User: Which surface does this 64-residue minibinder cover on its target, an N-acetyltransferase domain-containing protein from Actinomycetes?

Target: MDLTTERLVVRDWSEDDAEAALAIYGTTDVTRWLTPAMDRVTDAAAMRSVLQAWQQAQPNLVPPRGRWAVQRKEDGMVVGGLGIHLLPPYEEDLEISWQLHPDAWGEGYASEAARALIGWAFTQDTDELFAVARPNNTRAIATAKRLGMVWVGETDKYYGLRLQVYRIRHTDTI

Starting binder: ETPEEKLARETADKVESKLDKFDRDLAAAGSAGSSARVDARYHREMKELWQEFKRKLAEIEAAQ

Structure prediction before any mutation:
């Protein structure tokens, strides 16, 4: 994967990204919103193992499923991560997710990167994507709205959580 | 209400209670050390609830 935007590159993770990824996935401000899907990663060795597992899994995932790094062109810093994955426990619906380093919040990076990924995903025999968020995850909800996602309800269906559900369809983007 | 829907609703109620407590405890933490302990307990408890939810869901599906 190598998607380019105005300021960003969306690319495959490398195990060499471990310290940059740890600055994101080792941070409570980010990971408090990811449980139970992902635990906070405590050190660089653990993060490297996570990245190795993602790298090993990626070739066997049916597109558009995957996990990707978001890298800023200006200085080469990894500012975040993106994912498309099946929503548990029923594994019928595809979720798009995004995480940014806290220092990268407020620059529009999540919507910029996610918009590029959504466009690519709709070329992969996929007609809709969901974003789910707890009601008080105002940053994630704001990003979903900026992406043009439509609120479709509240549900208990996924992750054992009460979540707000946002949807974007291919027909909504053309 | 199906057994699956009942399980999901009951799990979400438990999770909301723990999230409310976590938000309060994190806001009240006065040091990096106390914040780390709150964070670690939160993740452990949420993982336990998620594992319990999955286990119970599998039992419901196996009984079908």
């Amino acid at each position: 994967m190598d998607l380019t935007t105005e300021r960003l590159v969306v690319r495959d993770w490398s195990e060499d990204d471990a310290e940059a990824a740890l600055a994101i996935y080792g941070t409570t401000d980010v990971t408090r919103w990811l449980t139970p899907a992902m635990d906070r990663v405590t050190d660089a060795a653990a993060m490297r193992s996570v990245l190795q597992a993602w790298q090993q899994a990626q070739p066997n995932l049916v597109p558009p499923r995957g996990r990707w790094a978001v890298q800023r062109k200006e200085d080469g810093m990894v500012v975040g991560g993106l994912g498309i994955h099946l929503l548990p426990p029923y594994e019928e619906d595809l979720e798009i997710s995004w995480q940014l380093h806290p220092d990268a919040w407020g620059e529009g990076y999540a919507s910029e990167a996610a918009r590029a990924l959504i466009g690519w995903a709709f070329t992969q025999d996929t007609d809709e994507l969901f974003a789910v968020a707890r009601p008080n995850n105002t940053r994630a909800i704001a990003t979903a709205k900026r992406l043009g996602m439509v609120w479709v309800g509240e549900t208990d269906k996924y992750y054992g959580l009460r979540l707000q559900v946002y949807r974007i369809r291919h027909t909504d983007t053309i | 209400e199906t057994p699956e829907e009942k399980l999901a609703r009951e799990t979400a109620d438990k999770v909301e209670s723990k999230l409310d407590k976590f938000d309060r405890d994190l806001a009240a933490a006065g040091s990096a050390g106390s914040s780390a302990r709150v964070d670690a307990r939160y993740h452990r408890e949420m993982k336990e609830l998620w594992q319990e939810f999955k286990r119970k869901l599998a039992e419901i599906e196996a009984a079908q």

Reply: Its two helices lie across a helical stretch and several loops of the target, a surface mixing arginines and aspartates with prolines, threonines and tyrosines. Nothing here is measured; every structure and effect on binding is a model's prediction.

User: Which way does affinity move with the binder mutation p.Ala8Arg?

Reply: Sharply upward, in the prediction. Ala8, in the first helix, rests against target Asp156. Arginine keeps that contact, adds a salt bridge to it and hydrogen-bonds to target Tyr90, so its reach and positive charge probably suit this spot. Binder Glu4 also engages Tyr90. This variant becomes the parent sequence, the base for further mutations.

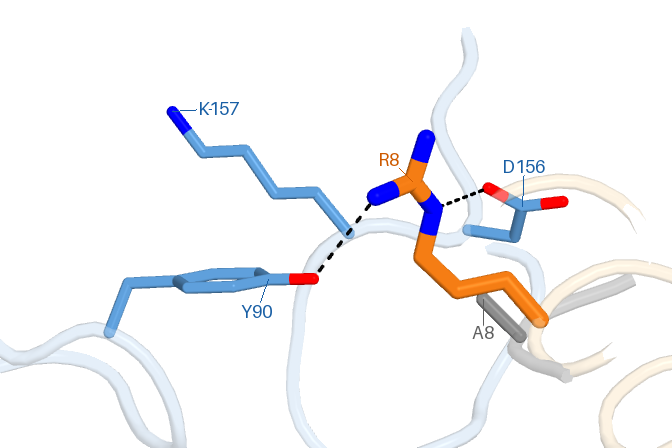
p.Ala8Arg with target Tyr90, Asp156 and Lys157, showing the old side chain in gray, the new in orange and target residues in blue. Dashes in these pictures mark polar contacts in a single prediction; the text follows the consensus of the predictions, so the two can differ.

User: Does the p.Ser35Asn variant retain less affinity than the parent sequence?

Reply: Yes, far less is predicted. Ser35, in the second helix, only grazes target Thr28, and with asparagine the binder cannot be placed reliably. That faint contact does not explain so large a loss.

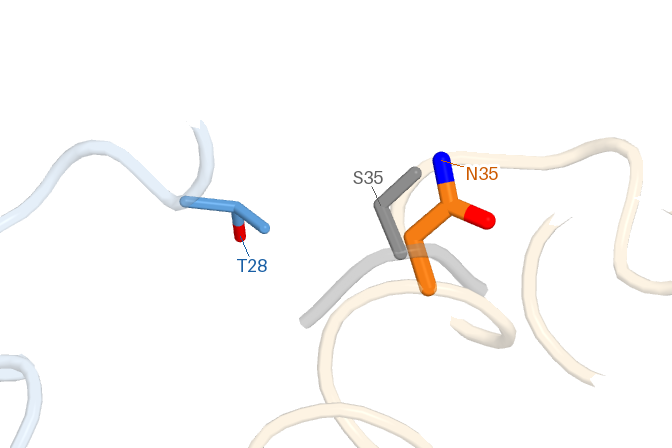
p.Ser35Asn beside target Thr28.

User: After p.Leu26Tyr, does the binder attach better than before?

Reply: No, it is expected to attach much less well. Leu26, in the first helix, lies against target Arg32. No dependable complex emerges with tyrosine, perhaps because its larger, rigid ring does not fit there.

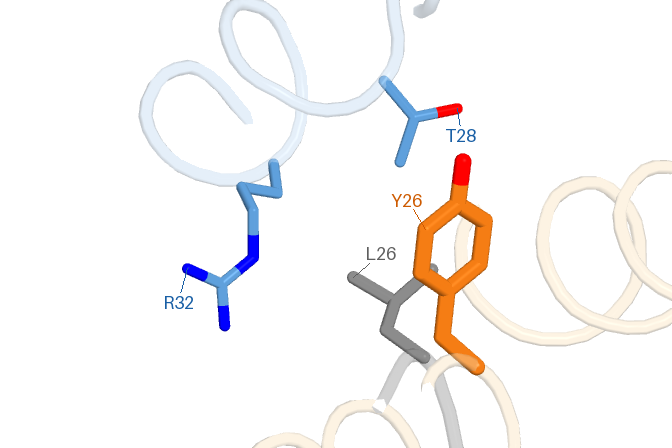
p.Leu26Tyr with target Thr28 and Arg32.

User: How is binding affected by p.Trp50Ala?

Reply: Very negatively, as modelled. From the second helix, Trp50 spans target Pro36, Pro88, Pro89, Tyr159 and Gly160. The variant has no convincing bound arrangement, presumably because a methyl group cannot replace a broad ring system bridging several loops.

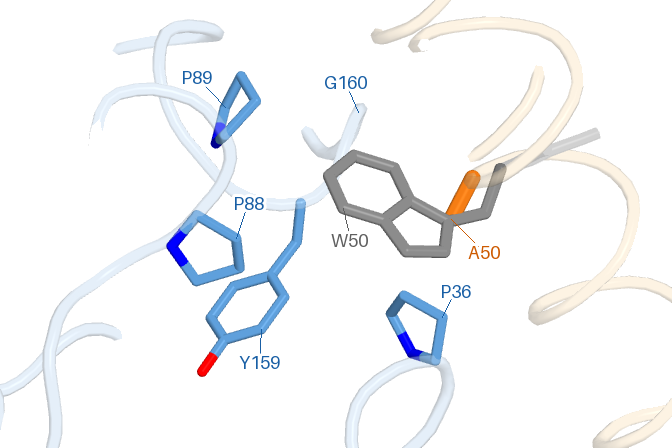
p.Trp50Ala overlaid on the parent's pose, with target Pro36, Pro88, Pro89, Tyr159 and Gly160.

User: Gain, loss or no change from p.Lys47Glu?

Reply: A large predicted loss. Lys47, in the second helix, forms a salt bridge with target Asp39 in the starting design, though it hardly reaches it in the parent sequence. Glutamate might repel that aspartate, but the variant's placement is too uncertain to tell.

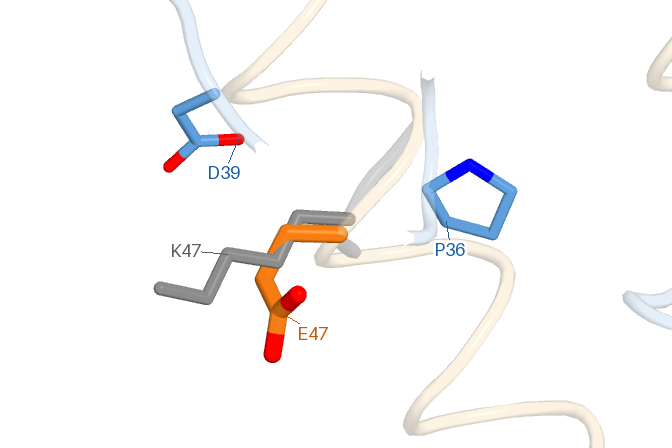
p.Lys47Glu overlaid on the parent's pose, with target Pro36 and Asp39.

User: Is the p.Ala12Leu variant a weaker or stronger partner?

Reply: Weaker, the prediction suggests. Ala12, in the first helix, touches target Arg162, and leucine reaches target Leu161 too. However, binder Asp13 loses its salt bridge to Arg162, and binder Thr11 and Val15 lose their packing on the same loop. The extra bulk seems to cost its neighbours their fit.

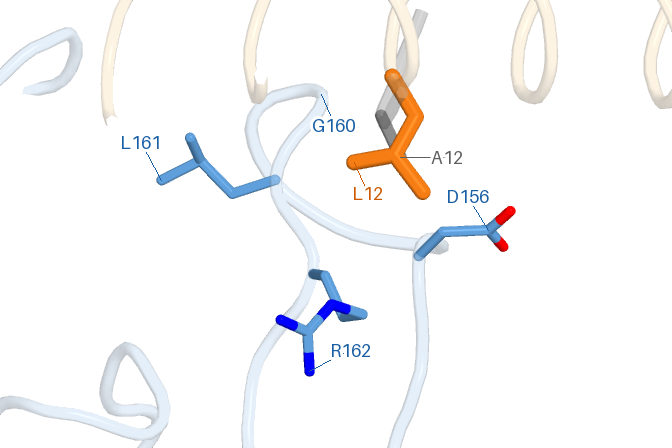
p.Ala12Leu with target Asp156, Gly160, Leu161 and Arg162.

User: Which direction does affinity take with p.Phe22Val?

Reply: Steeply downward, as computed. Phe22, in the first helix, lies against target Arg32, and aromatic rings pair well with arginine's flat charged group. Valine yields no trustworthy complex; it is probably too short, and it also favors helices less.

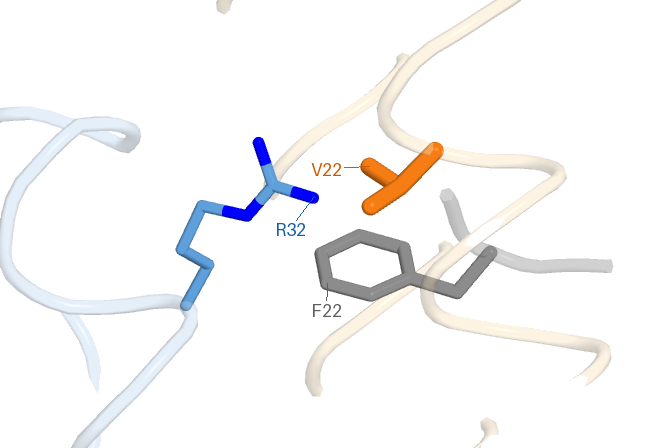
p.Phe22Val beside target Arg32.

User: Does p.Glu16Tyr leave less affinity than the parent sequence has?

Reply: Yes, much less, by prediction. Glu16, in the first helix, forms a salt bridge with target Arg162. Tyrosine trades that charge for bulk, which may be why the model cannot settle on a binding mode.

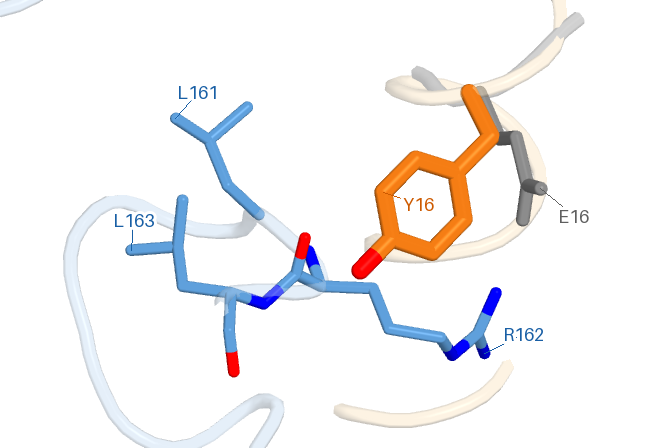
p.Glu16Tyr overlaid on the parent's pose, with target Leu161, Arg162 and Leu163.

User: Does the binder attach better after p.Asp39Asn?

Reply: No, modelled attachment is far poorer. The binder's Asp39, in the second helix, touches target Thr28 and forms a salt bridge with target Arg40. Asparagine is similar in size but neutral, and gives no reliable complex, suggesting that the charge matters.

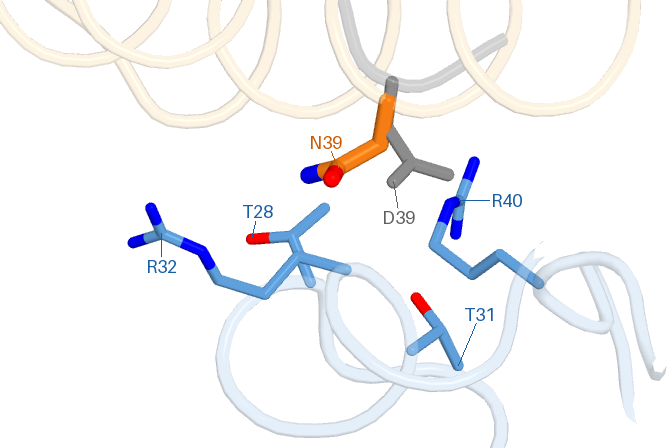
p.Asp39Asn overlaid on the parent's pose, with target Thr28, Thr31, Arg32 and Arg40.

User: How does p.Lys47His affect binding?

Reply: Negatively, by a wide predicted margin. Histidine is shorter than lysine and mostly neutral, and the binder's position becomes uncertain. Since glutamate also fares badly, a long, positive side chain may be needed near target Asp39, despite the marginal contact in the parent sequence.

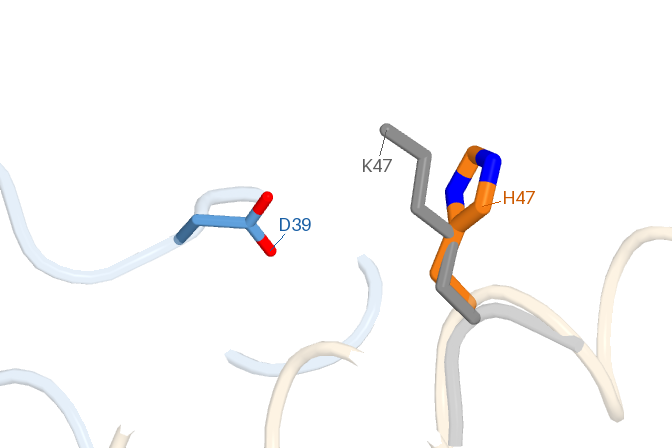
p.Lys47His overlaid on the parent's pose, with target Asp39.

User: Is p.Glu61Trp a gain, a loss or no change?

Reply: A computed gain. Glu61, near the end of the second helix, scarcely meets target Tyr90, whereas tryptophan packs against it. The aromatic contact plausibly extends the interface at its edge. This mutation joins Arg8 in the parent sequence.

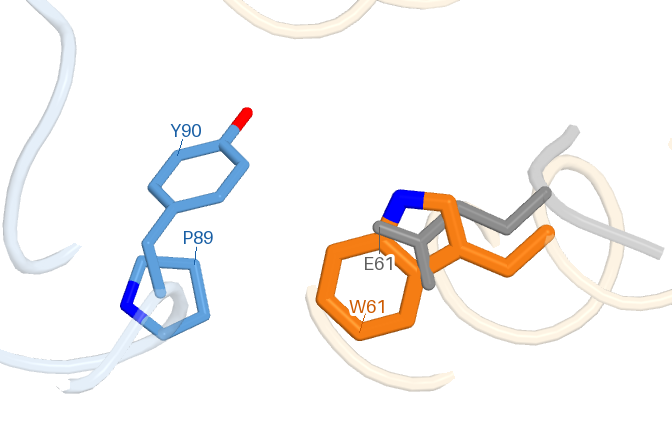
p.Glu61Trp with target Pro89 and Tyr90.

User: Does p.Trp50Leu make a weaker or stronger partner?

Reply: Much weaker, the model indicates. Leucine gives no credible placement against the proline-rich target patch that Trp50 covers. Taken with the alanine result, this suggests that hydrophobicity is insufficient without tryptophan's broad, flat shape.

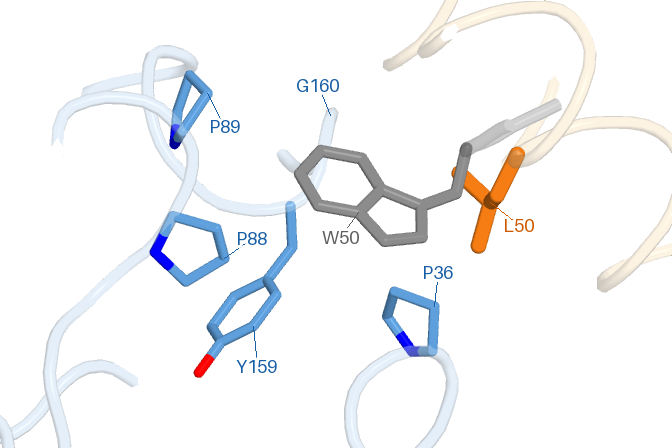
p.Trp50Leu with target Pro36, Pro88, Pro89, Tyr159 and Gly160.

User: Where does affinity go with p.His43Tyr?

Reply: Far downward, in the prediction. His43, in the second helix, hydrogen-bonds to the backbone of target Thr31 and Met38. Tyrosine still bonds to Thr31 but loses those backbone bonds, and its packing shifts from target Asp39 to Arg40. Binder Asp23 and Leu26 also lose contacts. The longer ring may fit this site poorly.

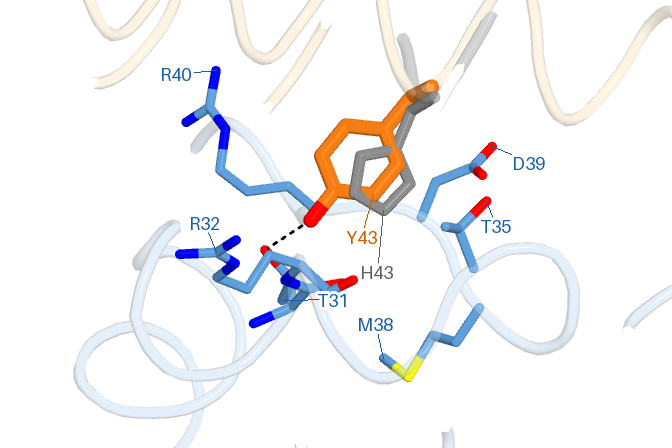
p.His43Tyr with target Thr31, Thr35, Met38, Asp39 and Arg40.

User: Does the p.Thr11Ser variant retain less affinity?

Reply: No, it is predicted to retain about the same. Thr11, in the first helix, rests on target Gly160. Serine hydrogen-bonds to that glycine's backbone instead, while binder Trp50 loses contact with it. These changes may cancel, and the parent sequence keeps threonine.

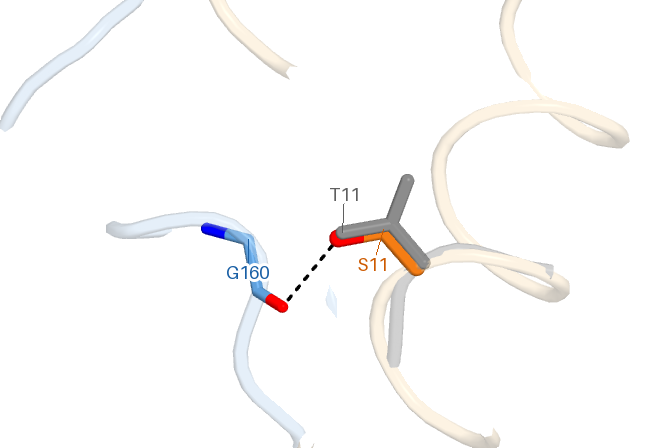
p.Thr11Ser beside target Gly160.

User: Is attachment better after p.Asp20Asn?

Reply: No, it is modelled about as before. Either side chain at this first-helix position merely brushes target Arg134, so the charge apparently contributes little here. Asp20 stays.

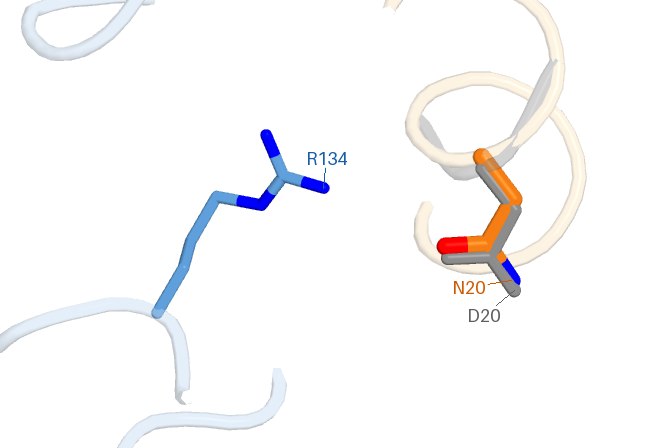
p.Asp20Asn beside target Arg134.

User: How is binding affected by p.Ala36Lys?

Reply: It isn't, really, according to the model. Ala36, in the second helix, makes minimal contact with target Thr28 and Arg40. Lysine packs against Arg40 but brings like charges together, possibly offsetting any benefit. The mutation is not carried forward.

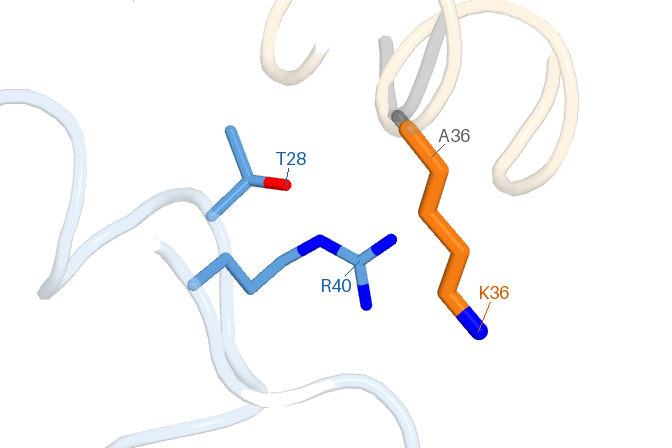
p.Ala36Lys with target Thr28 and Arg40.

User: Gain, loss or no change with p.Val15Ala?

Reply: A predicted gain. Val15, in the first helix, touches target Leu161, whereas Ala15 hydrogen-bonds through its backbone to target Arg134. Binder Ala12 now meets Leu161, and binder Glu16 and Asp39 add contacts with target Arg162 and Thr28 respectively, although binder Asp23 and Leu26 lose some. A smaller, helix-favoring residue may let the binder seat better. Ala15 enters the parent sequence.

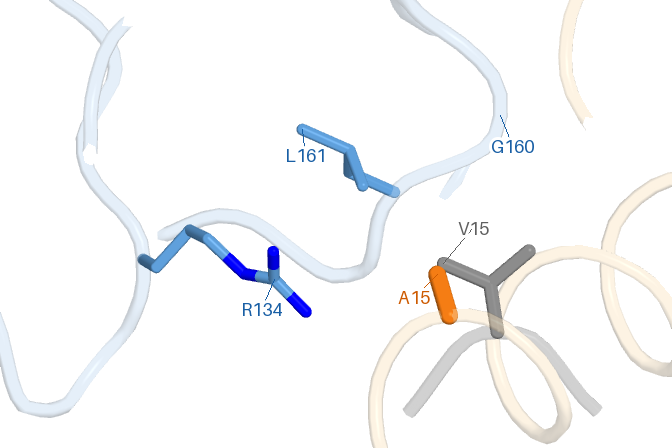
p.Val15Ala with target Arg134, Gly160 and Leu161.

User: Is the p.Thr11Tyr variant a weaker or stronger partner?

Reply: Apparently neither, as computed. Tyrosine largely gives up threonine's contact with target Gly160, and the hydrogen bonds from binder Ala15 and Asp39 disappear. Binder Asp20 and Asp23 gain salt bridges to target Arg134, which may compensate. Thr11 remains.

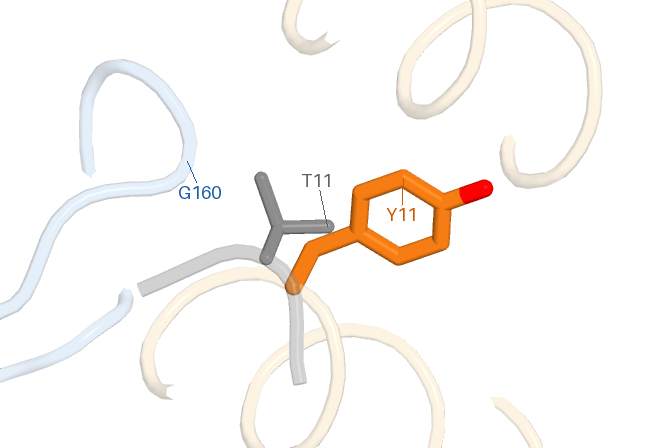
p.Thr11Tyr beside target Gly160.

User: Which design comes out best overall?

Reply: The one combining p.Ala8Arg, p.Val15Ala and p.Glu61Trp. It is predicted to bind far better than the start, with a confidently modelled interface.

Final binder: ETPEEKLRRETADKAESKLDKFDRDLAAAGSAGSSARVDARYHREMKELWQEFKRKLAEIWAAQ

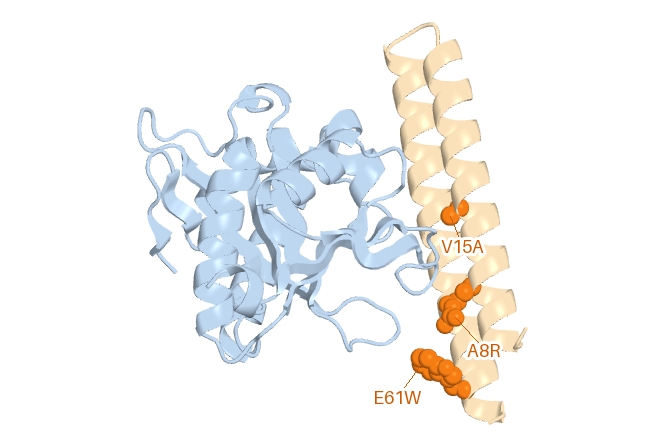
The final complex, with the target pale blue, the binder pale orange and the side chains that differ from the start as orange spheres.

User: What does this target want from a binder?

Reply: The predictions favor aromatic packing supported by complementary charges. Binder Trp50 covers the target's proline-rich patch, Phe22 lies against target Arg32, and Trp61 meets target Tyr90. Positive side chains suit binder positions 8 and 47, facing target Asp156 and Asp39, while negative ones suit binder positions 16 and 39, facing target Arg162 and Arg40. Histidine is preferred at binder position 43, where it bonds to the backbone of target Thr31, and small alanines at 12 and 15, near target Leu161.

Binder positions 11, 20 and 36 tolerate the mutations tried. Elsewhere, the predictions argue against shrinking the binder's Phe22 or Trp50, removing or reversing its paired charges, or adding bulk at its Ala12, Leu26, Ser35 or His43.